# Swapping side chains on a nanobody against a DUF3263 protein

The target is a DUF3263 domain-containing protein from Microbacterium.

Target sequence: MPLTDRDRAILDFEAEWRRHAGAKEEAIRADLALSPARYYQLLGRLIDTTEAQEHDPMLVKRLRRVRDERLATQSRHASPR

Starting nanobody, numbered sequentially along the chain: QVQLQESGGGLVQAGDSLRLSCAASGRTISRYFIGWFRQAPGKEREFVAGISKSGGTTHYADFVKGRFTISRDNVKNTVYLQMNSLKPEDTAVYYCAAARYFVGENTEEIFKYWGQGTQVTVSS

The predicted pose of the binder on its target:
């Protein structure tokens, strides 16, 4: 399935963002008309798709690596609260 | 901050053609999705056409029916709307607008920078 316009916008926004997280949330609302929660939900689903990988392979590789490192860190320090 | 100025409007007869221009200043237009909108008296403003940052993807409202063509020249920092086979129903003020990203459907709210508008009047 081809990426939607919104999907492409999410991937491109993520690839282009270079500032800290607080400013990012305001920009997500302003530039994409999405809540930050919805943005990250959609992004998380996108990075596992072939279509997103074809669109921006370097971004997807980076985001998958960051996710996998976070999960590995959580497993080593798992102390349920 | 990008500033936009439309030109090329005027009074024409049905069946005529016009080319609208949207010239940008302050910032390069190459970083923006550019859309054309129009507003007839007493009506809500509506999307007409849009073009991606690279120019590789274009979008048209259904009422265009192949009559209009959007293009961009990033070297001249300008976007064009070629309007052919004009009808009285096309009479409106036409605005160009810029957004950093296009998210589909009618999403006027993401367009942060707007021109003043140019009047197009098509007589029968």
């Amino acid at each position: 399935m081809p990426l939607t316009d919104r999907d492409r916008a999410i991937l491109d926004f993520e690839a282009e963002w270079r500032r800290h997280a607080g400013a990012k949330e305001e920009a997500i609302r302003a530039d994409l008309a999405l809540s930050p929660a919805r943005y990250y939900q959609l992004l998380g689903r996108l990075i596992d798709t072939t279509e997103a990988q074809e669109h921006d392979p370097m971004l997807v590789k980076r985001l998958r690596r960051v996710r996998d490192e976070r999960l590995a860190t959580q497993s080593r320090h798992a102390s349920p609260r | 901050q990008v500033q936009l100025q439309e030109s090329g409007g005027g009074l024409v007869q049905a069946g005529d053609s016009l080319r609208l221009s949207c010239a940008a200043s302050g910032r390069t237009i190459s970083r923006y999705f550019i859309g054309w909108f129009r507003q007839a008296p007493g009506k809500e403003r509506e999307f007409v056409a849009g073009i991606s940052k690279s120019g590789g993807t274009t979008h048209y409202a259904d009422f265009v029916k192949g009559r209009f063509t959007i293009s961009r020249d990033n070297v001249k920092n300008t976007v064009y709307l070629q309007m052919n086979s004009l009808k009285p129903e096309d009479t409106a003020v036409y605005y160009c607008a810029a957004a950093r990203y296009f998210v589909g459907e009618n999403t006027e709210e993401i367009f942060k920078y707007w021109g003043q508008g140019t009047q197009v009047t098509v007589s029968s």

Every structure and binding effect here is a model's prediction, not a laboratory measurement.

## 1. What does I110T/K112H do?

In the binder's CDR3 loop, I110 rests on target L32, while K112 lies against target A30 and hydrogen-bonds to its backbone.

Result: The pair is predicted to boost binding and becomes the reference. T110 touches target D31, L32 and A33, and H112 keeps the backbone bond. Threonine's small, partly polar side chain may suit this mixed surface, though either swap could be responsible.

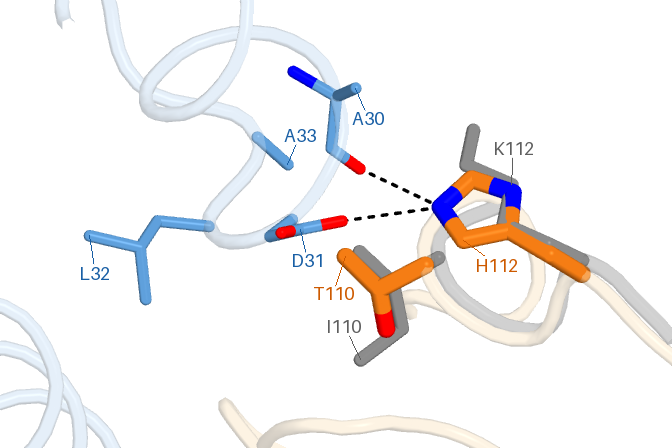
I110T/K112H beside target A30, D31, L32 and A33, with old side chains gray, new ones orange and target residues blue. Throughout, dashed lines are the polar contacts of just the one model drawn; some don't hold up in repeat predictions, and the text doesn't count them.

## 2. How does H59K/T110S fare?

Binder H59, in CDR2, grazes target D5. T110 sits against target D31, L32 and A33.

Result: The variant ranks far lower, and the model cannot place it reliably. Serine lacks threonine's methyl group, which may matter against target L32, but the new lysine could also be at fault.

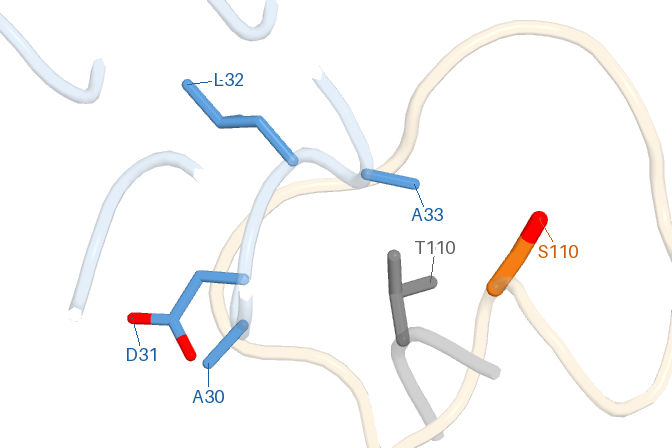
T110S near target A30 to A33.

## 3. What about S54N/V103I?

Binder S54, in CDR2, has no lasting contact with the target. V103, in CDR3, leans on target L32.

Result: This is a better predicted binder, and both swaps carry forward. I103 still meets target L32, a natural partner for a branched hydrocarbon, and N54 makes no consistent contact. The contacts do not explain the gain.

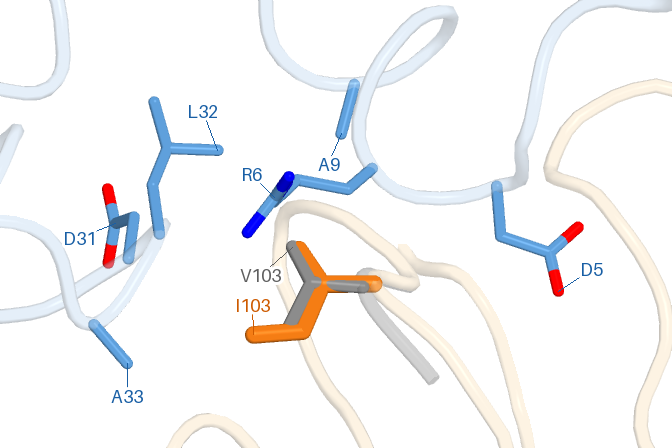
V103I among target D5, R6, A9 and D31 to A33.

## 4. Where does F102H/G104P/E109D lead?

All three sit in the binder's CDR3. F102 lies against target D5, G104 brushes the same residue, and E109 touches target A33.

Result: The modelled interface deteriorates sharply, leaving no dependable pose. Proline restricts the backbone where glycine was flexible, and the other swaps shrink contacting side chains. Any of these could unsettle the loop.

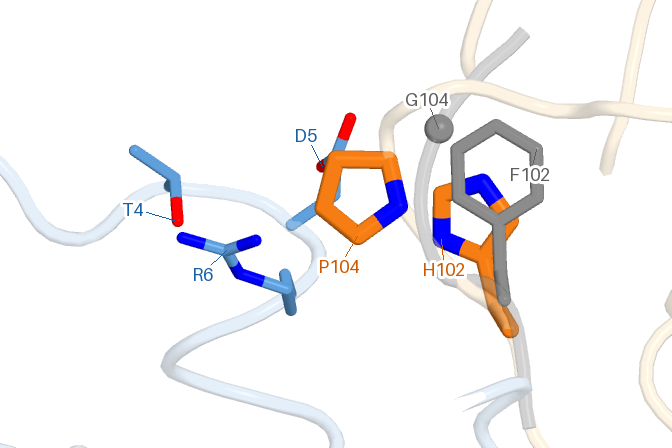
F102H/G104P laid onto the reference pose, near target T4, D5 and R6.

## 5. What comes of I103V/T110N?

In the reference, binder I103 touches target L32, and T110 touches target D31 and L32.

Result: The variant is far inferior by the score, with an uncertain placement. Valine already worked at 103 in earlier designs, so suspicion falls on N110, whose polar amide may be a poor neighbour for leucine.

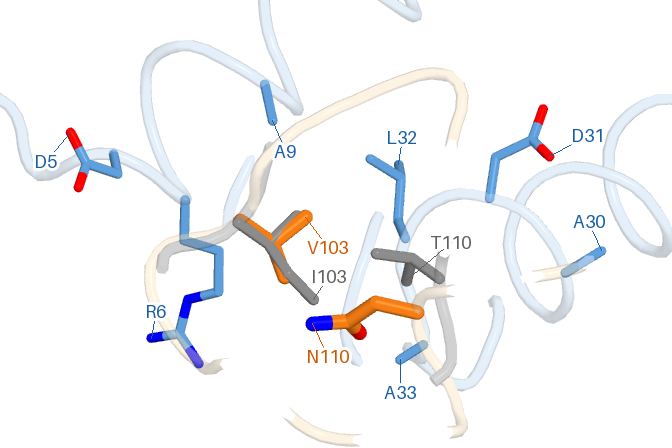
I103V/T110N near target D5, R6, A9 and A30 to A33.

## 6. How does the target respond to Y101R/I103L/E109Y?

Binder Y101 nestles among target A9, D12, F13, E16, D31 and L32, and hydrogen-bonds to E16. I103 meets target L32, and E109 meets target A33.

Result: These swaps are predicted to diminish binding greatly, and no convincing complex forms. Arginine might seem suited to the nearby acids, but it probably cannot replace a flat ring against target F13 and L32. The other swaps may contribute.

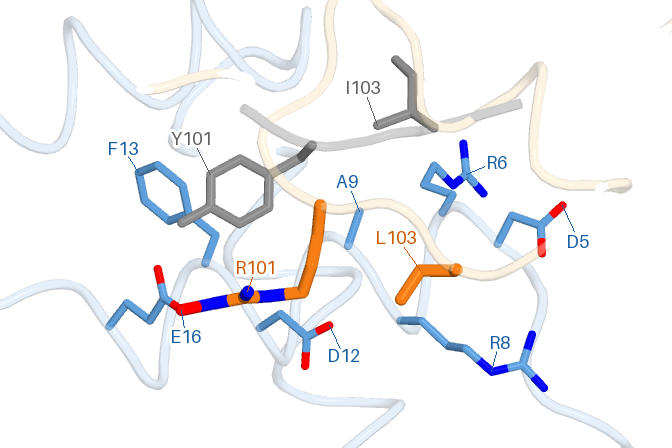
Y101R/I103L near target D5, R6, R8, A9, D12, F13 and E16.

## 7. What happens with Y101D/G104L/H112Y?

Binder Y101 makes its broad contact around target F13 and E16, G104 skims target D5, and H112 touches target A30 and bonds to its backbone.

Result: This is a much poorer predicted binder, without a settled pose. Aspartate at 101 would lose the ring and bring negative charge near target D12, E16 and D31. The added bulk at 104 and 112 could hurt too.

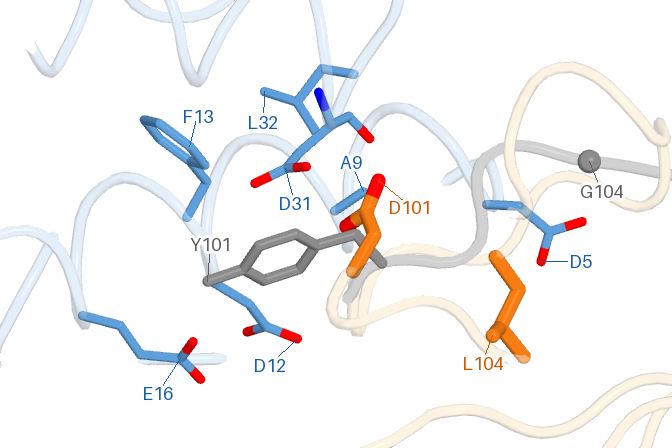
Y101D/G104L laid onto the reference pose, near target D5, A9, D12, F13, E16, D31 and L32.

## 8. What does K53S/F102W/H112F change?

Binder K53, in CDR2, forms a salt bridge with target E16. F102 rests on target D5, and H112 bonds to the backbone of target A30.

Result: The variant ranks far lower, and its pose shifts. S53 only grazes target R8, W102 has no stable contact, and F112 lies on target D31. Binder Y101 loses target D12, F13 and its bond to E16. Instead, binder R31 touches target D12, while binder R100 meets target F13 and pairs with E16. Serine cannot form the salt bridge, nor phenylalanine's side chain the hydrogen bond, so lost anchors may explain the slide.

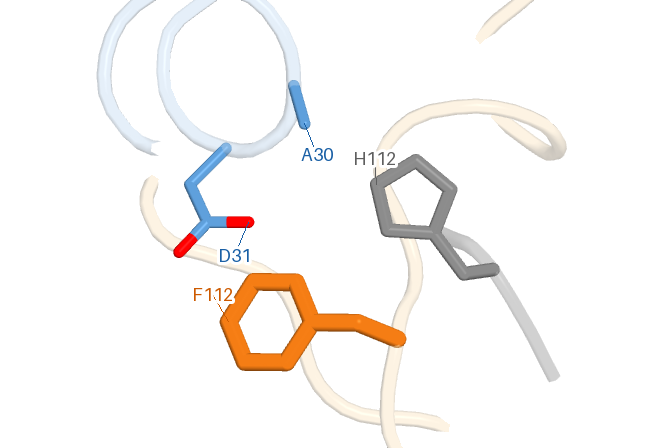
H112F beside target A30 and D31.

## 9. How does K53N/I103P compare?

Binder K53 pairs with target E16, and I103 sits on target L32.

Result: The modelled interface deteriorates badly, with no trustworthy arrangement. Asparagine removes the positive charge facing target E16, and proline may distort CDR3. Their effects cannot be separated.

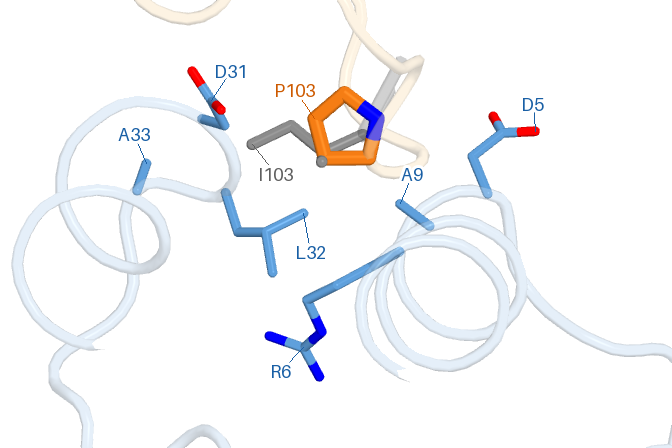
I103P laid onto the reference pose, near target D5, R6, A9 and D31 to A33.

## 10. What follows from R100H/Y101K?

Binder R100, in CDR3, lies against target D31. Its neighbour Y101 spans the patch around target F13 and bonds to E16.

Result: By the score this is far inferior, and its position is unresolved. With lysine joining arginine and aspartate, neither charge has rescued a variant lacking the tyrosine. Histidine also offers less reach and charge at 100.

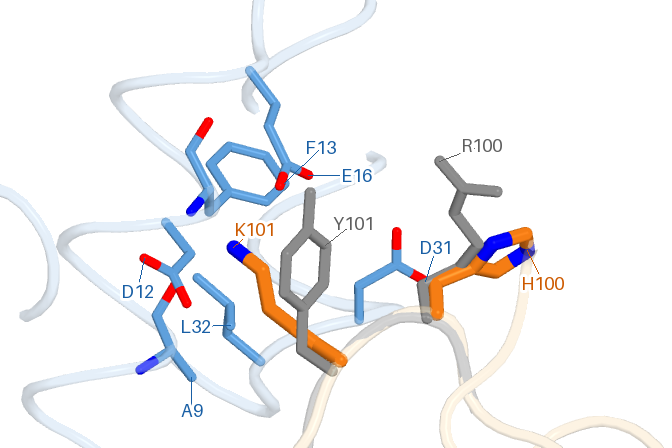
R100H/Y101K laid onto the reference pose, near target A9, D12, F13, E16, D31 and L32.

## 11. What is the effect of R100S/T110R?

Binder R100 and T110 both touch target D31, and T110 also touches target L32.

Result: The pair is predicted to diminish binding severely, and the model finds no firm placement. Serine probably cannot reach as far as R100 does, while arginine may crowd the space threonine occupied.

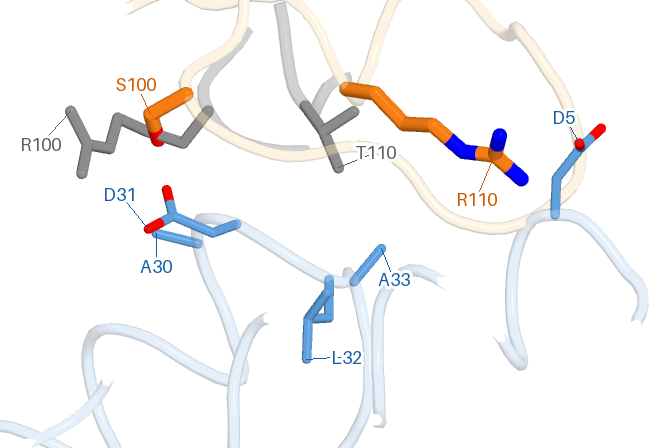
R100S/T110R laid onto the reference pose, near target D5 and A30 to A33.

## 12. Does F102Q/H112I make a difference?

Binder F102 contacts target D5, while H112 holds the backbone of target A30.

Result: The variant ranks much lower and lacks a reliable pose. Isoleucine's side chain cannot hydrogen-bond, and glutamine gives up the flat ring at 102. Either loss might loosen CDR3.

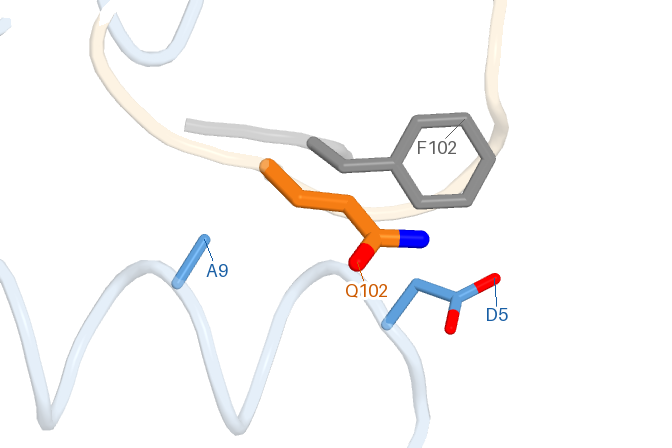
F102Q laid onto the reference pose, near target D5 and A9.

## 13. How does F102G/T110V turn out?

Binder F102 rests on target D5, and T110 on target D31 and L32.

Result: It is a far poorer predicted binder, with no clear docking position. Valine resembles threonine in shape, and the starting design tolerated isoleucine there. Removing the whole side chain at 102 is therefore the likelier, though unproven, cause.

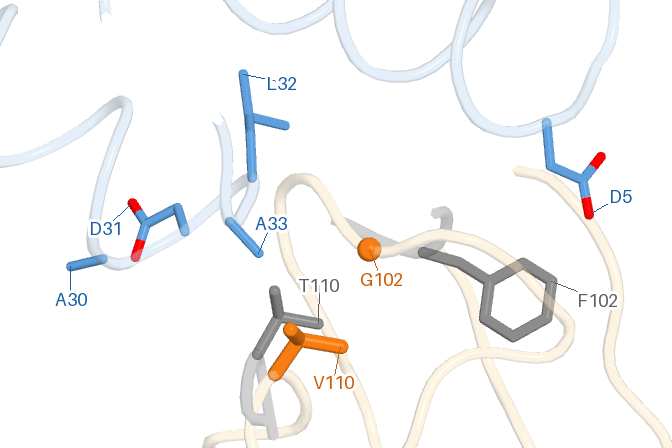
F102G/T110V near target D5 and A30 to A33.

## 14. And F102D/T110N?

The same binder residues change: F102 beside target D5, and T110 beside target D31 and L32.

Result: The modelled interface deteriorates steeply, and the pose is again uncertain. D102 would put one acid next to another, while N110 repeats a suspect swap from variant 5.

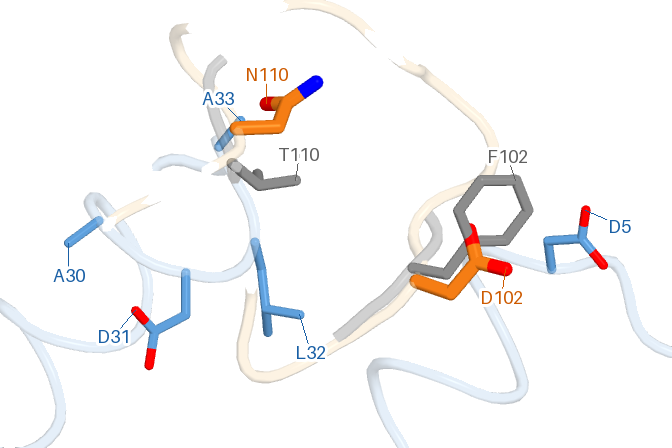
F102D/T110N near target D5 and A30 to A33.

## 15. What does I103F/E105R bring?

Binder I103 touches target L32. E105, further along CDR3, has no regular target contact.

Result: This variant is greatly inferior by the score and cannot be placed with confidence. Phenylalanine is hydrophobic but may be too large here, and reversing the charge at 105 could also disturb the loop.

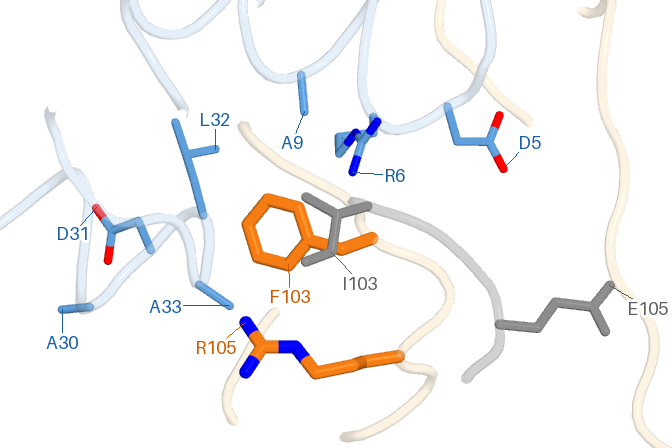
I103F/E105R near target D5, R6, A9 and A30 to A33.

## 16. Where does R100K/I103P rank?

Binder R100 lies on target D31, and I103 on target L32.

Result: It ranks far lower, with no credible pose. Lysine preserves the charge, so proline, shared with variant 9, looks the stronger suspect. Neither swap is tested alone.

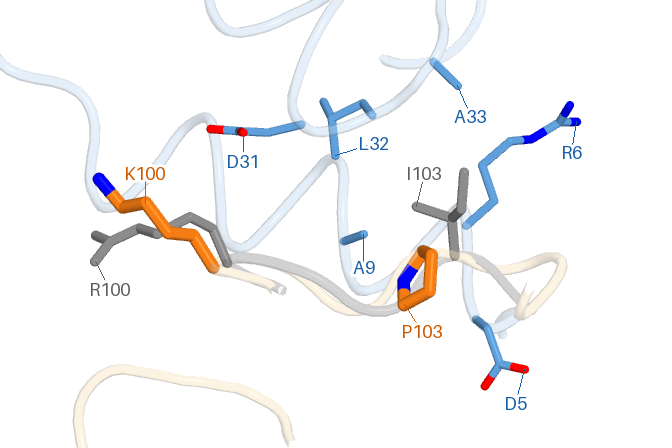
R100K/I103P laid onto the reference pose, near target D5, R6, A9 and D31 to A33.

## 17. How does H59K/I103Q perform?

Binder H59 makes glancing contact with target D5, while I103 presses against target L32.

Result: A large drop in binding is predicted, and the complex is poorly defined. Glutamine would set a polar group against leucine. However, H59K also appears in variant 2 and may share the blame.

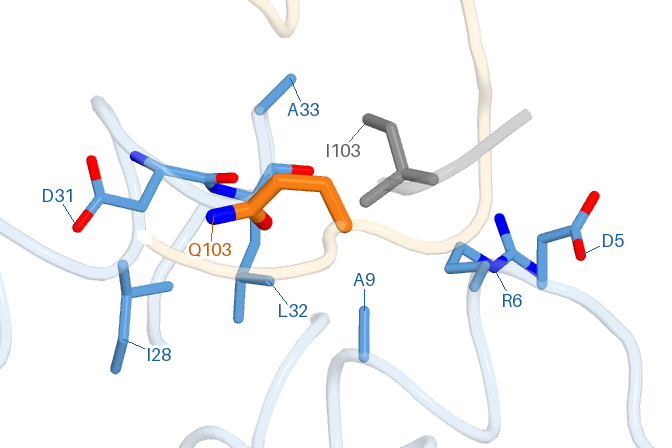
I103Q laid onto the reference pose, near target D5, R6, A9, I28 and D31 to A33.

## 18. What happens with I103V/E105P/E108L?

Binder I103 contacts target L32. Neither E105 nor E108, both in CDR3, consistently touches the target.

Result: The modelled interface improves, making this the new reference. V103 keeps the contact with target L32, P105 brushes target D5, and L108 has no lasting contact. Removing two negative charges may help against an acidic surface, and proline may steady the loop, but no swap can be credited alone.

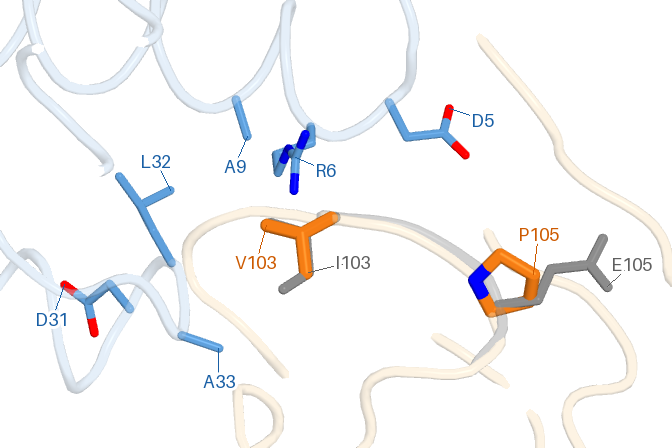
I103V/E105P near target D5, R6, A9 and D31 to A33.

## What this target wants

Variant 18 is the best design overall, ranking far higher than the start with a confidently predicted interface. It carries S54N/E105P/E108L/I110T/K112H, with valine restored at 103.

Final sequence: QVQLQESGGGLVQAGDSLRLSCAASGRTISRYFIGWFRQAPGKEREFVAGISKNGGTTHYADFVKGRFTISRDNVKNTVYLQMNSLKPEDTAVYYCAAARYFVGPNTLETFHYWGQGTQVTVSS

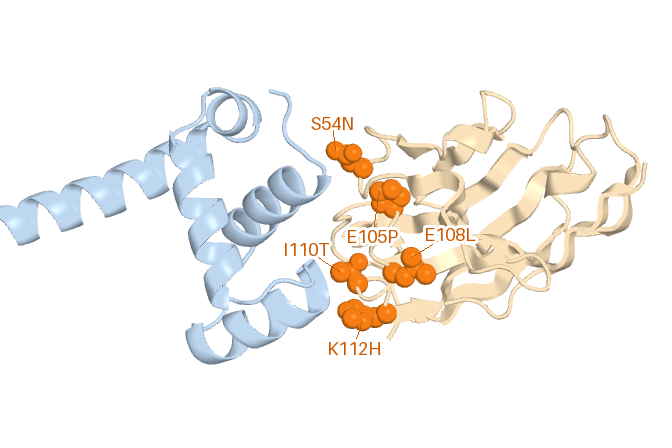
The final complex, with the target pale blue, the binder pale orange and side chains that differ from the start as orange spheres.

The predictions favor a binder built around Y101, whose ring lies among target A9, D12, F13, D31 and L32 and whose hydroxyl suits the bond to E16. They also favor a positive K53 facing target E16, a long R100 against target D31, and phenylalanine at 102 against target D5.

Target L32 appears to want compact, branched neighbours: valine or isoleucine at binder 103, and threonine at 110. Binder E109 rests on target A33, while 112 suits a side chain, such as histidine, that can hydrogen-bond to the backbone of target A30.

The predictions argue against charge at binder 101, replacing F102 or K53, and proline, bulk or polarity at 103. They also disfavor serine, asparagine or arginine at 110, and larger residues at 104. Because every variant combines swaps, these warnings are inferences. Peripheral binder positions such as 54, 105 and 108 appear more open to change, provided the central contacts stay intact.